Reshaping a minibinder against a PadR family regulator

Our target is a PadR family transcriptional regulator from Streptomyces, or possibly one domain of it: MTTEATDEEPPAAWLRGVIELAAAAVLAEGDRHGYAVAQRLNEAGFGRLRGGVLYPVLARLESEGVLSSTWAAGEGGPGRKVYTLTADGERWLASQNARWGRFAARMDQLLSSTVEEGRTR

Our starting design is an 89-residue minibinder: DDFYEELYQQLDDFAFQFVFLMVDYFEDNHPEQLDRFKRDIRQLMRDSGGRITHRALMRFLRRNYRDELRGLRRENADNEEIMALFALD

Predicted complex (target, then binder):
């Protein structure tokens, strides 16, 4: 039987390197509580984030001023901590997005050039 | 399955975070007990009328999962945000 070609989840080492950027990108789409961030990242193909990863990342982004949060008391439902991307966070994210584009292009170049050179000789 | 979706609807934010961390702890240290833990949490939700506070959850855990709770605390002793969850009343 032919193995399906896709492993849609990134390697864990890669995820560790980008999780703050990814979480901020999710919150650029709109304010969310922490579980909703994890749900959105799972939908994006990052897999189920563990609570021991998710919540410290959100806390660190808040301590750095990238996010802010408010406590929404639960009228008729549970209380929620809602995260918001700050104005500083928006600027930070835009800068990181540009840097990511250059990083990704460099990696693509290295990977493609290695295959081409290895085969022409 | 629907476990986290059920929790999300009925636990306040801090209680939800704590159960999320406990599931991770069980997966790492006592995977054979995970289904029992989830069943106990579902029963606690039913017994509480569908809303669980952080205080009620901690009382249940101290009574029924004391060693696991201590283990989780020990594993996260350097994480200030997680340690604050243990102090909520």
């Amino acid at each position: 039987m032919t193995t399906e070609a896709t492993d849609e989840e990134p390697p864990a080492a890669w995820l560790r390197g980008v999780i703050e950027l990814a979480a901020a990108a999710v919150l650029a789409e709109g304010d969310r509580h922490g579980y909703a961030v994890a749900q959105r990242l799972n939908e994006a193909g990052f897999g189920r984030l563990r609570g021991g990863v998710l919540y410290p990342v959100l806390a660190r982004l808040e301590s750095e001023g990238v996010l802010s949060s408010t406590w929404a008391a639960g009228e008729g439902g549970p209380g929620r901590k809602v995260y918001t991307l700050t104005a500083d966070g928006e600027r930070w994210l835009a800068s990181q997005n540009a840097r990511w584009g250059r990083f990704a292009a460099r990696m693509d170049q290295l990977l493609s050039s290695t295959v081409e050179e290895g085969r022409t000789r | 399955d629907d476990f986290y979706e059920e929790l999300y609807q009925q636990l306040d934010d801090f209680a939800f975070q704590f159960v999320f961390l406990m599931v991770d702890y069980f997966e790492d240290n006592h995977p054979e007990q995970l289904d029992r833990f989830k069943r106990d949490i579902r029963q606690l939700m039913r017994d509480s009328g569908g809303r669980i506070t952080h205080r009620a959850l901690m009382r249940f855990l101290r009574r029924n999962y004391r060693d696991e709770l201590r283990g989780l605390r020990r594993e996260n002793a350097d994480n200030e945000e997680i340690m604050a969850l243990f102090a909520l009343d």

The site on the target includes a helical face carrying Tyr35, Gly51, Gly52, Tyr55, Pro56 and Ala59, a loop bearing Arg48 and Arg50, and strands with Trp71, Arg80 and Lys81. The binder lays its second helix across this surface, with its first and sixth helices alongside. Every structure and every change in binding we discuss comes from computation, with nothing measured at the bench. Each candidate is compared with the parent sequence, the best design up to that point, and mutations always refer to the binder.

1. We begin with Q17I. Gln17, in the binder's second helix, rests against the target's Tyr55. The mutation is predicted to be harmless but no help, so the parent sequence stays. Ile17 rests on the same ring, while a backbone hydrogen bond between binder Asp13 and target Gly79 disappears. The contact with Tyr55 apparently does not need an amide.

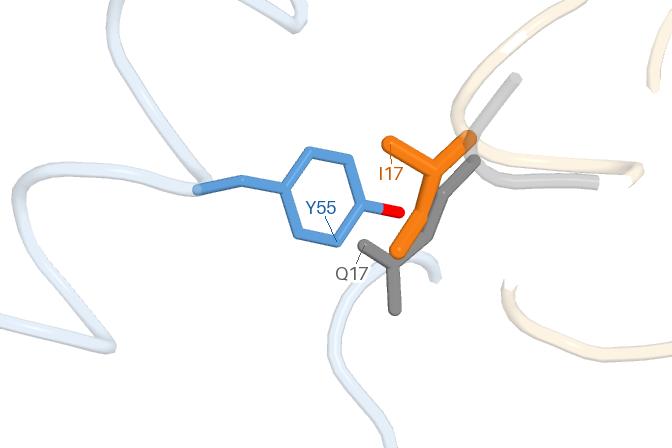
Q17I beside target Tyr55, with the old side chain in gray, the new one in orange and target residues in blue. Dashes in these pictures mark polar contacts in a single prediction; only those that persist from model to model count as bonds in the text.

2. Y4F removes the hydroxyl from a first-helix tyrosine that leans on the target's Tyr35. This candidate comes out about level in the prediction and is not kept. Phe4 still meets Tyr35, though binder Leu11 loses its hydrogen bond to target Arg80. The ring seems to be the useful part.

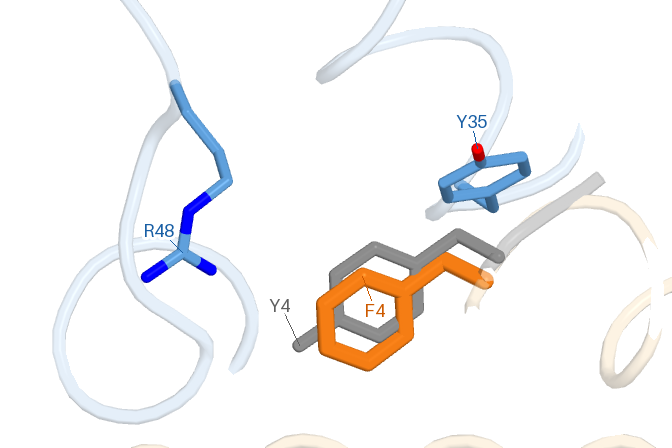
Y4F with target Tyr35 and Arg48.

3. Next is L21N, in the second helix, where leucine lies against the target's Gly51. The candidate comes out ahead in the prediction and becomes the parent sequence. Asn21 keeps that contact and hydrogen-bonds to the backbone of target Gly52. Binder Asn79 now bonds to that backbone too, and binder Glu81 reaches target Tyr55, although binder Glu27 gives up its salt bridge to target Arg50. Glycines leave their backbone exposed, which probably suits a small amide better than a hydrocarbon.

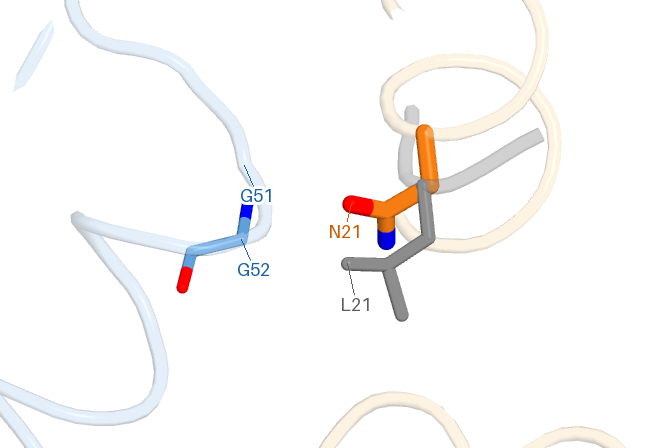
L21N with target Gly51 and Gly52.

4. F16R replaces a second-helix phenylalanine that sits against the target's Tyr35. It is predicted to be very harmful, and we keep the parent. The binder can no longer be placed on the target with confidence. A flexible, charged side chain is presumably a poor substitute for a nonpolar ring here.

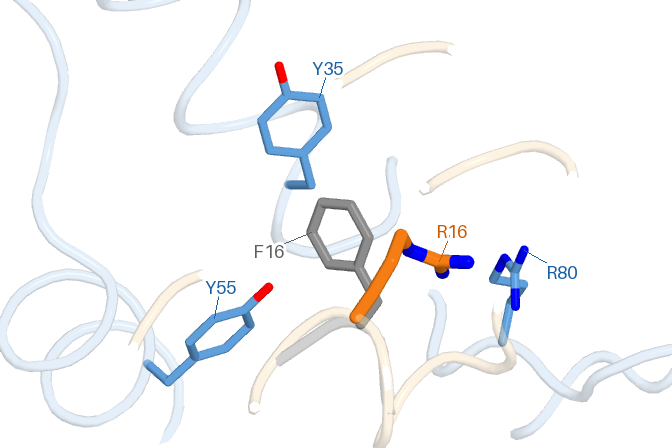
F16R laid onto the parent's pose, with target Tyr35, Tyr55 and Arg80.

5. Now consider D13W. Asp13, early in the second helix, touches the target's Arg80 and shares a backbone hydrogen bond with its Gly79. The candidate falls far behind in the prediction and is dropped. No reliable binding arrangement emerges. A bulky indole may crowd this spot, and it removes a negative charge near the target's Arg80 and Lys81.

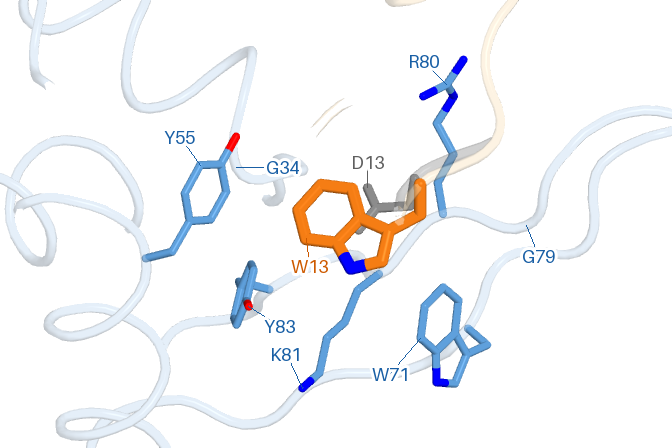
D13W among target residues including Trp71, Gly79, Arg80 and Lys81.

6. D28K reverses the charge of an aspartate farther along that helix, which forms a salt bridge with the target's Arg50. The predicted harm is large, so the parent stands. Lys28 only grazes Arg50. The likely reason is that an attraction has become a repulsion between positive charges.

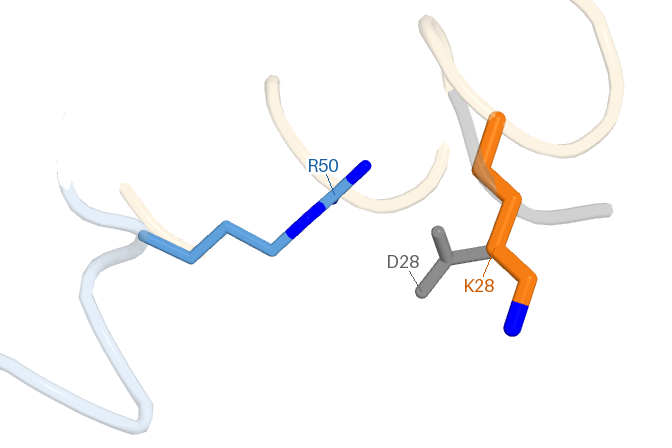
D28K with target Arg50.

7. With D24G we remove a second-helix side chain. Asp24 pairs with the target's Arg48, lies against its Arg50 and hydrogen-bonds to the backbone of its Gly51. This candidate comes out behind in the prediction and is set aside. Gly24 makes no lasting contact with the target. Losing the carboxylate probably explains this, and glycine may also loosen the helix.

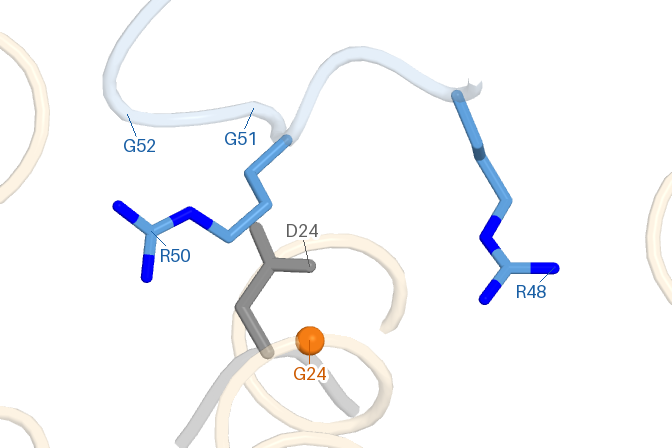
D24G with target Arg48, Arg50, Gly51 and Gly52.

8. Here L11H and E81L arrive together. Leu11, in the loop after the first helix, hydrogen-bonds through its backbone to the target's Arg80. Glu81, in the sixth helix, covers the target's Tyr55, Pro56 and Ala59. The pair is predicted to be very harmful and is discarded. The modelled complex is too uncertain to read contacts from, and this candidate alone cannot divide the blame.

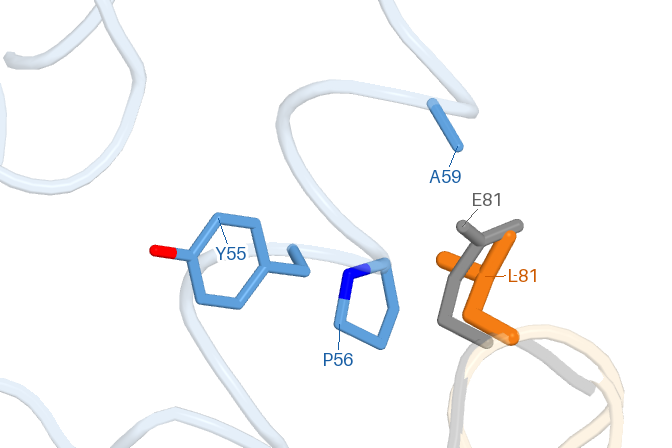
E81L laid onto the parent's pose, with target Tyr55, Pro56 and Ala59.

9. F20W enlarges a ring in the middle of the second helix, where Phe20 touches the target's Tyr35, Arg50, Gly51 and Tyr55. The mutation is predicted to be helpful, and it joins L21N in the parent sequence. Trp20 keeps those neighbours, extends to target Ala38 and hydrogen-bonds to the backbone of target Leu49. Binder Ile82 settles against target Gly52, while Asn21 comes off Gly51. The indole likely fills this space more completely, and it offers an NH that phenylalanine lacks.

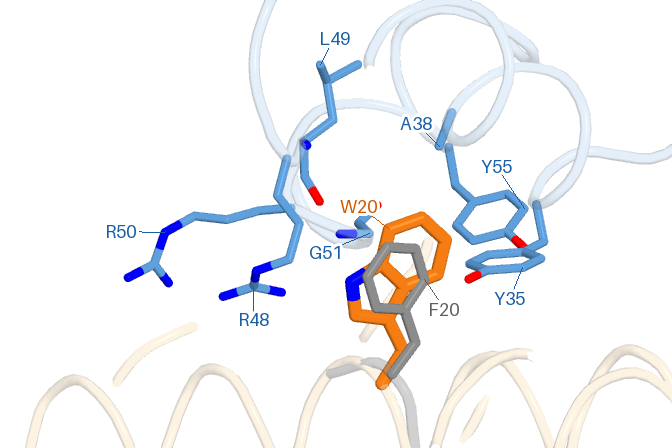
F20W among target residues including Tyr35, Ala38, Leu49 and Tyr55.

10. We return to Y4F in this new setting, where Tyr4 both touches the target's Tyr35 and hydrogen-bonds to its Arg48. The prediction shows essentially no change, and the tyrosine stays. Phe4 keeps the ring contact without the hydrogen bond, which suggests that this bond is worth little.

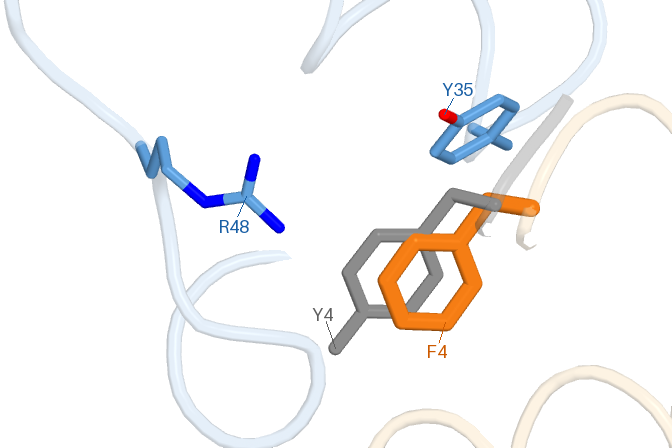
Y4F with target Tyr35 and Arg48.

11. This candidate combines Q17I with E27L, both in the second helix. Gln17 touches the target's Tyr55, and Glu27 makes a salt bridge with its Arg48. Together they come out far behind in the prediction, and neither is kept. Ile17 stays on Tyr55, but Leu27 hardly reaches Arg48. Binder Asp13 also loses its bond to target Gly79, and binder Phe14 leaves target Trp71. Since Q17I was tolerated in an earlier parent, suspicion falls on the lost salt bridge, though we have not seen E27L alone.

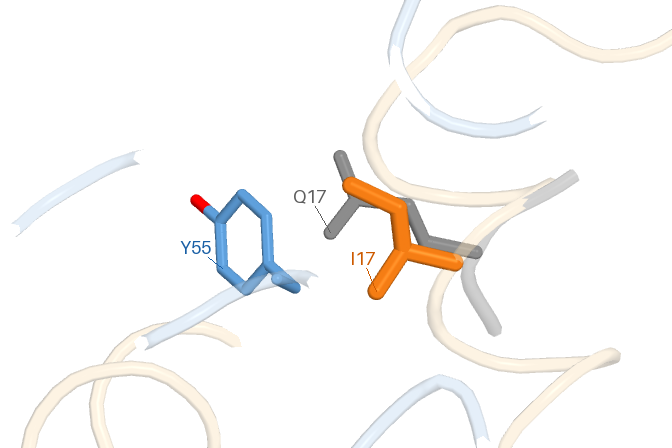
Q17I with target Tyr55.

12. Now E81L appears by itself, replacing the glutamate that lies over the target's Tyr55, Pro56 and Ala59. It is predicted to be harmful, so the parent is unchanged. Leu81 holds Tyr55 and Pro56 but misses Ala59, while binder Arg51 gains a hydrogen bond to the backbone of target Gly76. These contacts do not clearly explain the setback. It is milder than in candidate 8, hinting that L11H contributed there, although the parents differ.

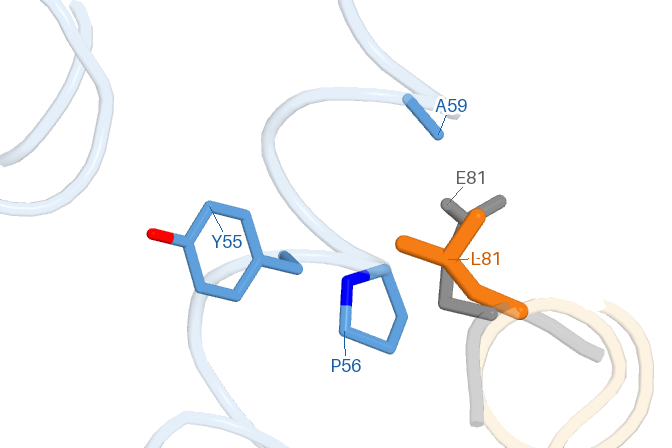
E81L with target Tyr55, Pro56 and Ala59.

13. F16Y adds a hydroxyl to the ring that meets the target's Tyr35. In the prediction this candidate lands far behind, and we leave it. Tyr16 still touches Tyr35, so the contacts give no explanation. Perhaps the position has no room for extra size or polarity, which would fit the arginine result too.

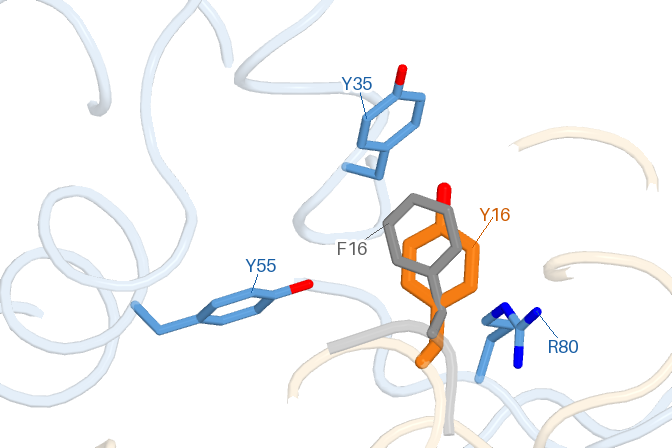
F16Y with target Tyr35, Tyr55 and Arg80.

14. Next, L7F accompanies F16Y. Leu7, in the first helix, has no persistent contact with the target, while Phe16 lies against the target's Tyr35. The combination is predicted to be very harmful and is not adopted. Phe7 makes no lasting contact either, and Tyr16 remains on Tyr35. F16Y alone is enough to account for the loss, and L7F does not rescue it.

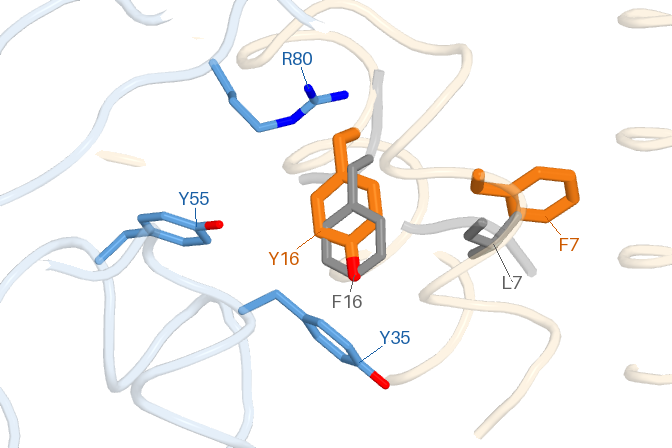
The F16Y and L7F candidate, with target Tyr35, Tyr55 and Arg80.

15. We now pair F16W with D24L. Phe16 touches the target's Tyr35, and Asp24 engages its Arg48, Arg50 and Gly51. The candidate trails the parent by a wide margin in the prediction and is dropped. It finds no dependable position on the target. Either mutation could be responsible, since one enlarges a sensitive ring and the other removes a charge partner for Arg48.

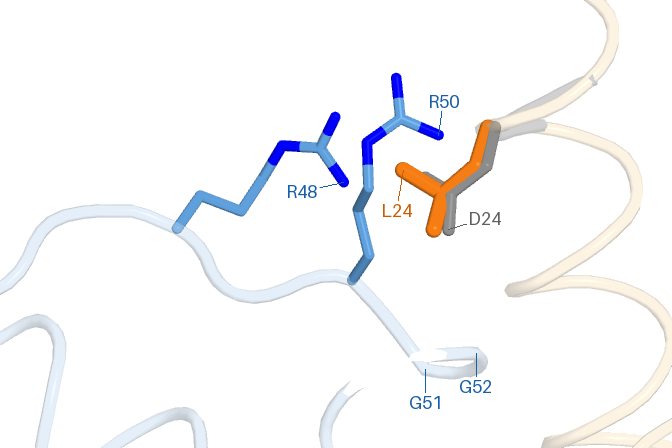
D24L laid onto the parent's pose, with target Arg48, Arg50, Gly51 and Gly52.

16. D13K swaps the aspartate that now touches the target's Trp71 and shares a backbone bond with its Gly79. The prediction finds this very harmful, and the parent remains. Again the complex cannot be modelled with confidence. Lysine would bring a positive charge close to target Arg80 and Lys81, so, as with tryptophan, the missing acid may matter.

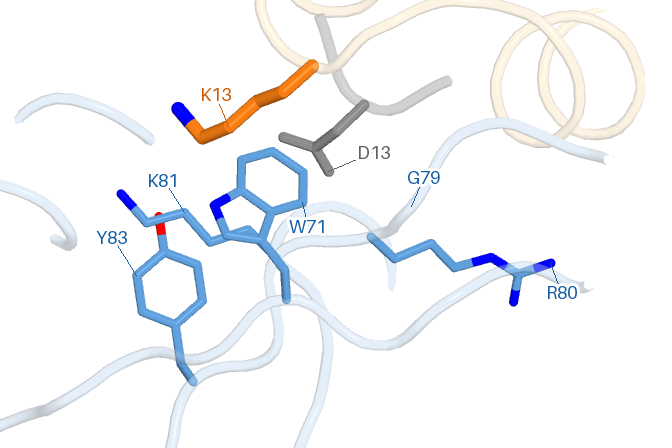
D13K among target residues including Trp71, Arg80 and Lys81.

17. This candidate carries Q9P and D13E. Gln9, in the loop after the first helix, just brushes the target's Pro78 and Arg80, while Asp13 contacts its Trp71 and Gly79. The pair comes out ahead in the prediction, and both mutations enter the parent sequence. Pro9 remains at the fringe. Glu13 lacks the Gly79 bond but lies against target Trp71 and Lys81 and forms a salt bridge with target Arg80. Binder Glu5 also picks up a hydrogen bond to target Tyr35. The longer acid plausibly reaches Arg80 better, but proline may help by stiffening the loop, and we cannot separate their effects.

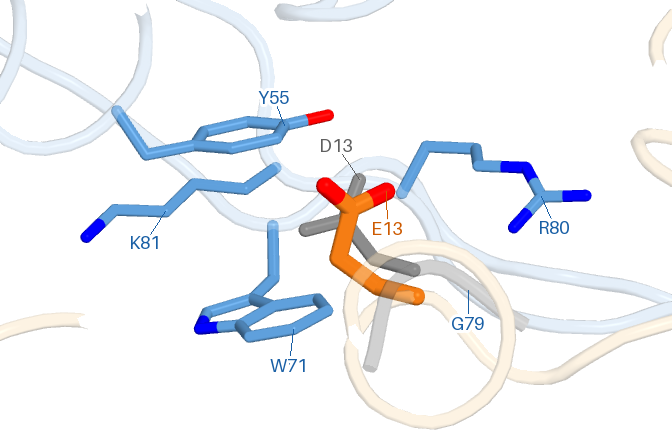
D13E among target residues including Trp71, Gly79, Arg80 and Lys81.

18. L11R changes the loop leucine whose backbone hydrogen-bonds to the target's Arg80. It is predicted to do great harm and is not carried forward. Arg11 touches target Glu75 instead, and binder Glu5 loses its hydrogen bonds to target Tyr35 and Gln39. Although the original bond uses the backbone, the leucine side chain may hold the loop and first helix in place, a job that histidine might also do poorly.

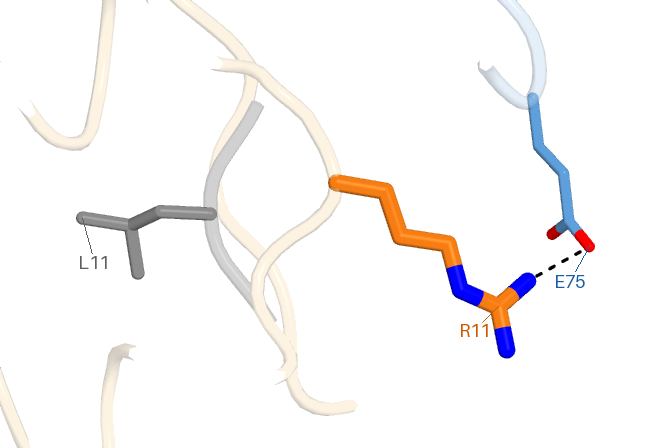
L11R with target Glu75, the parent laid onto the candidate's pose.

19. E81T puts a small polar residue in place of the glutamate over the target's Tyr55, Pro56 and Ala59. The mutation is predicted to be harmless, with no gain, so the parent stays. Thr81 touches Tyr55 and Pro56 but not Ala59, just as leucine did. Neither the charge nor the Ala59 contact therefore seems essential, and the position may simply prefer a polar side chain.

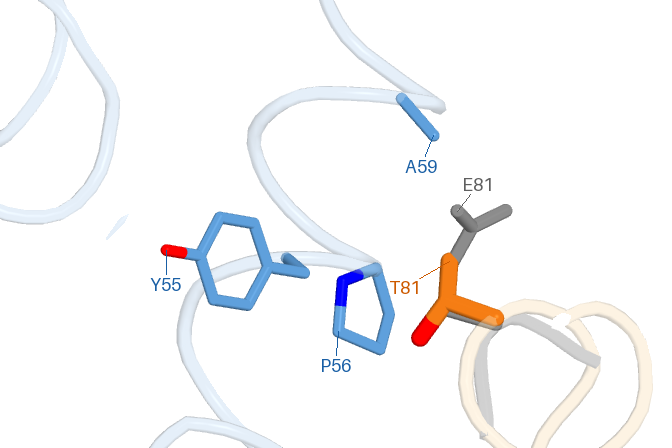
E81T with target Tyr55, Pro56 and Ala59.

The best design overall is candidate 17, carrying Q9P, D13E, F20W and L21N. It comes out far ahead of the starting design in the prediction, with a confidently modelled interface: DDFYEELYPQLDEFAFQFVWNMVDYFEDNHPEQLDRFKRDIRQLMRDSGGRITHRALMRFLRRNYRDELRGLRRENADNEEIMALFALD

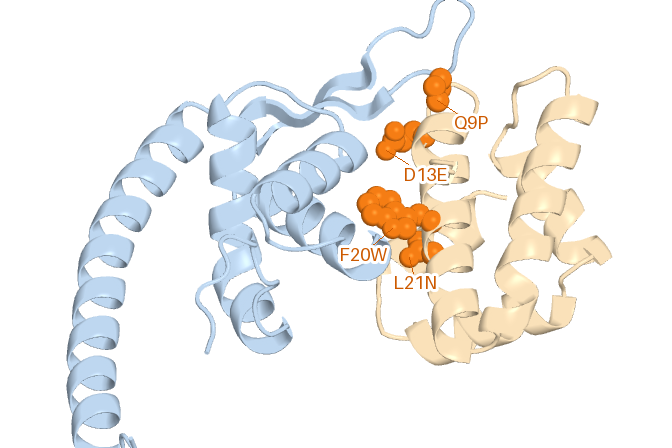
The whole final complex, with the target in pale blue, the binder in pale orange and side chains that differ from the start as orange spheres.

So what does this target want? The predictions favor a second helix with aromatic residues in the middle and acids toward both ends. Binder position 20 does better with tryptophan, spanning the target's Tyr35 and Tyr55, and position 16 does best with phenylalanine against Tyr35. Position 21 favors asparagine, which bonds to the exposed backbone of target Gly52. Binder Asp24, Glu27 and Asp28 meet the target's Arg48 and Arg50, while Glu13, introduced together with Pro9, meets its Arg80.

Around that core, the predictions favor keeping leucine at binder position 11 and a polar residue at 81. Position 4 accepts tyrosine or phenylalanine, and position 17 tolerates isoleucine in the starting design. They argue against positive charge at 11, 13, 16 or 28, tryptophan at 13, even an added hydroxyl at 16, and stripping away the acids that face the target's arginines.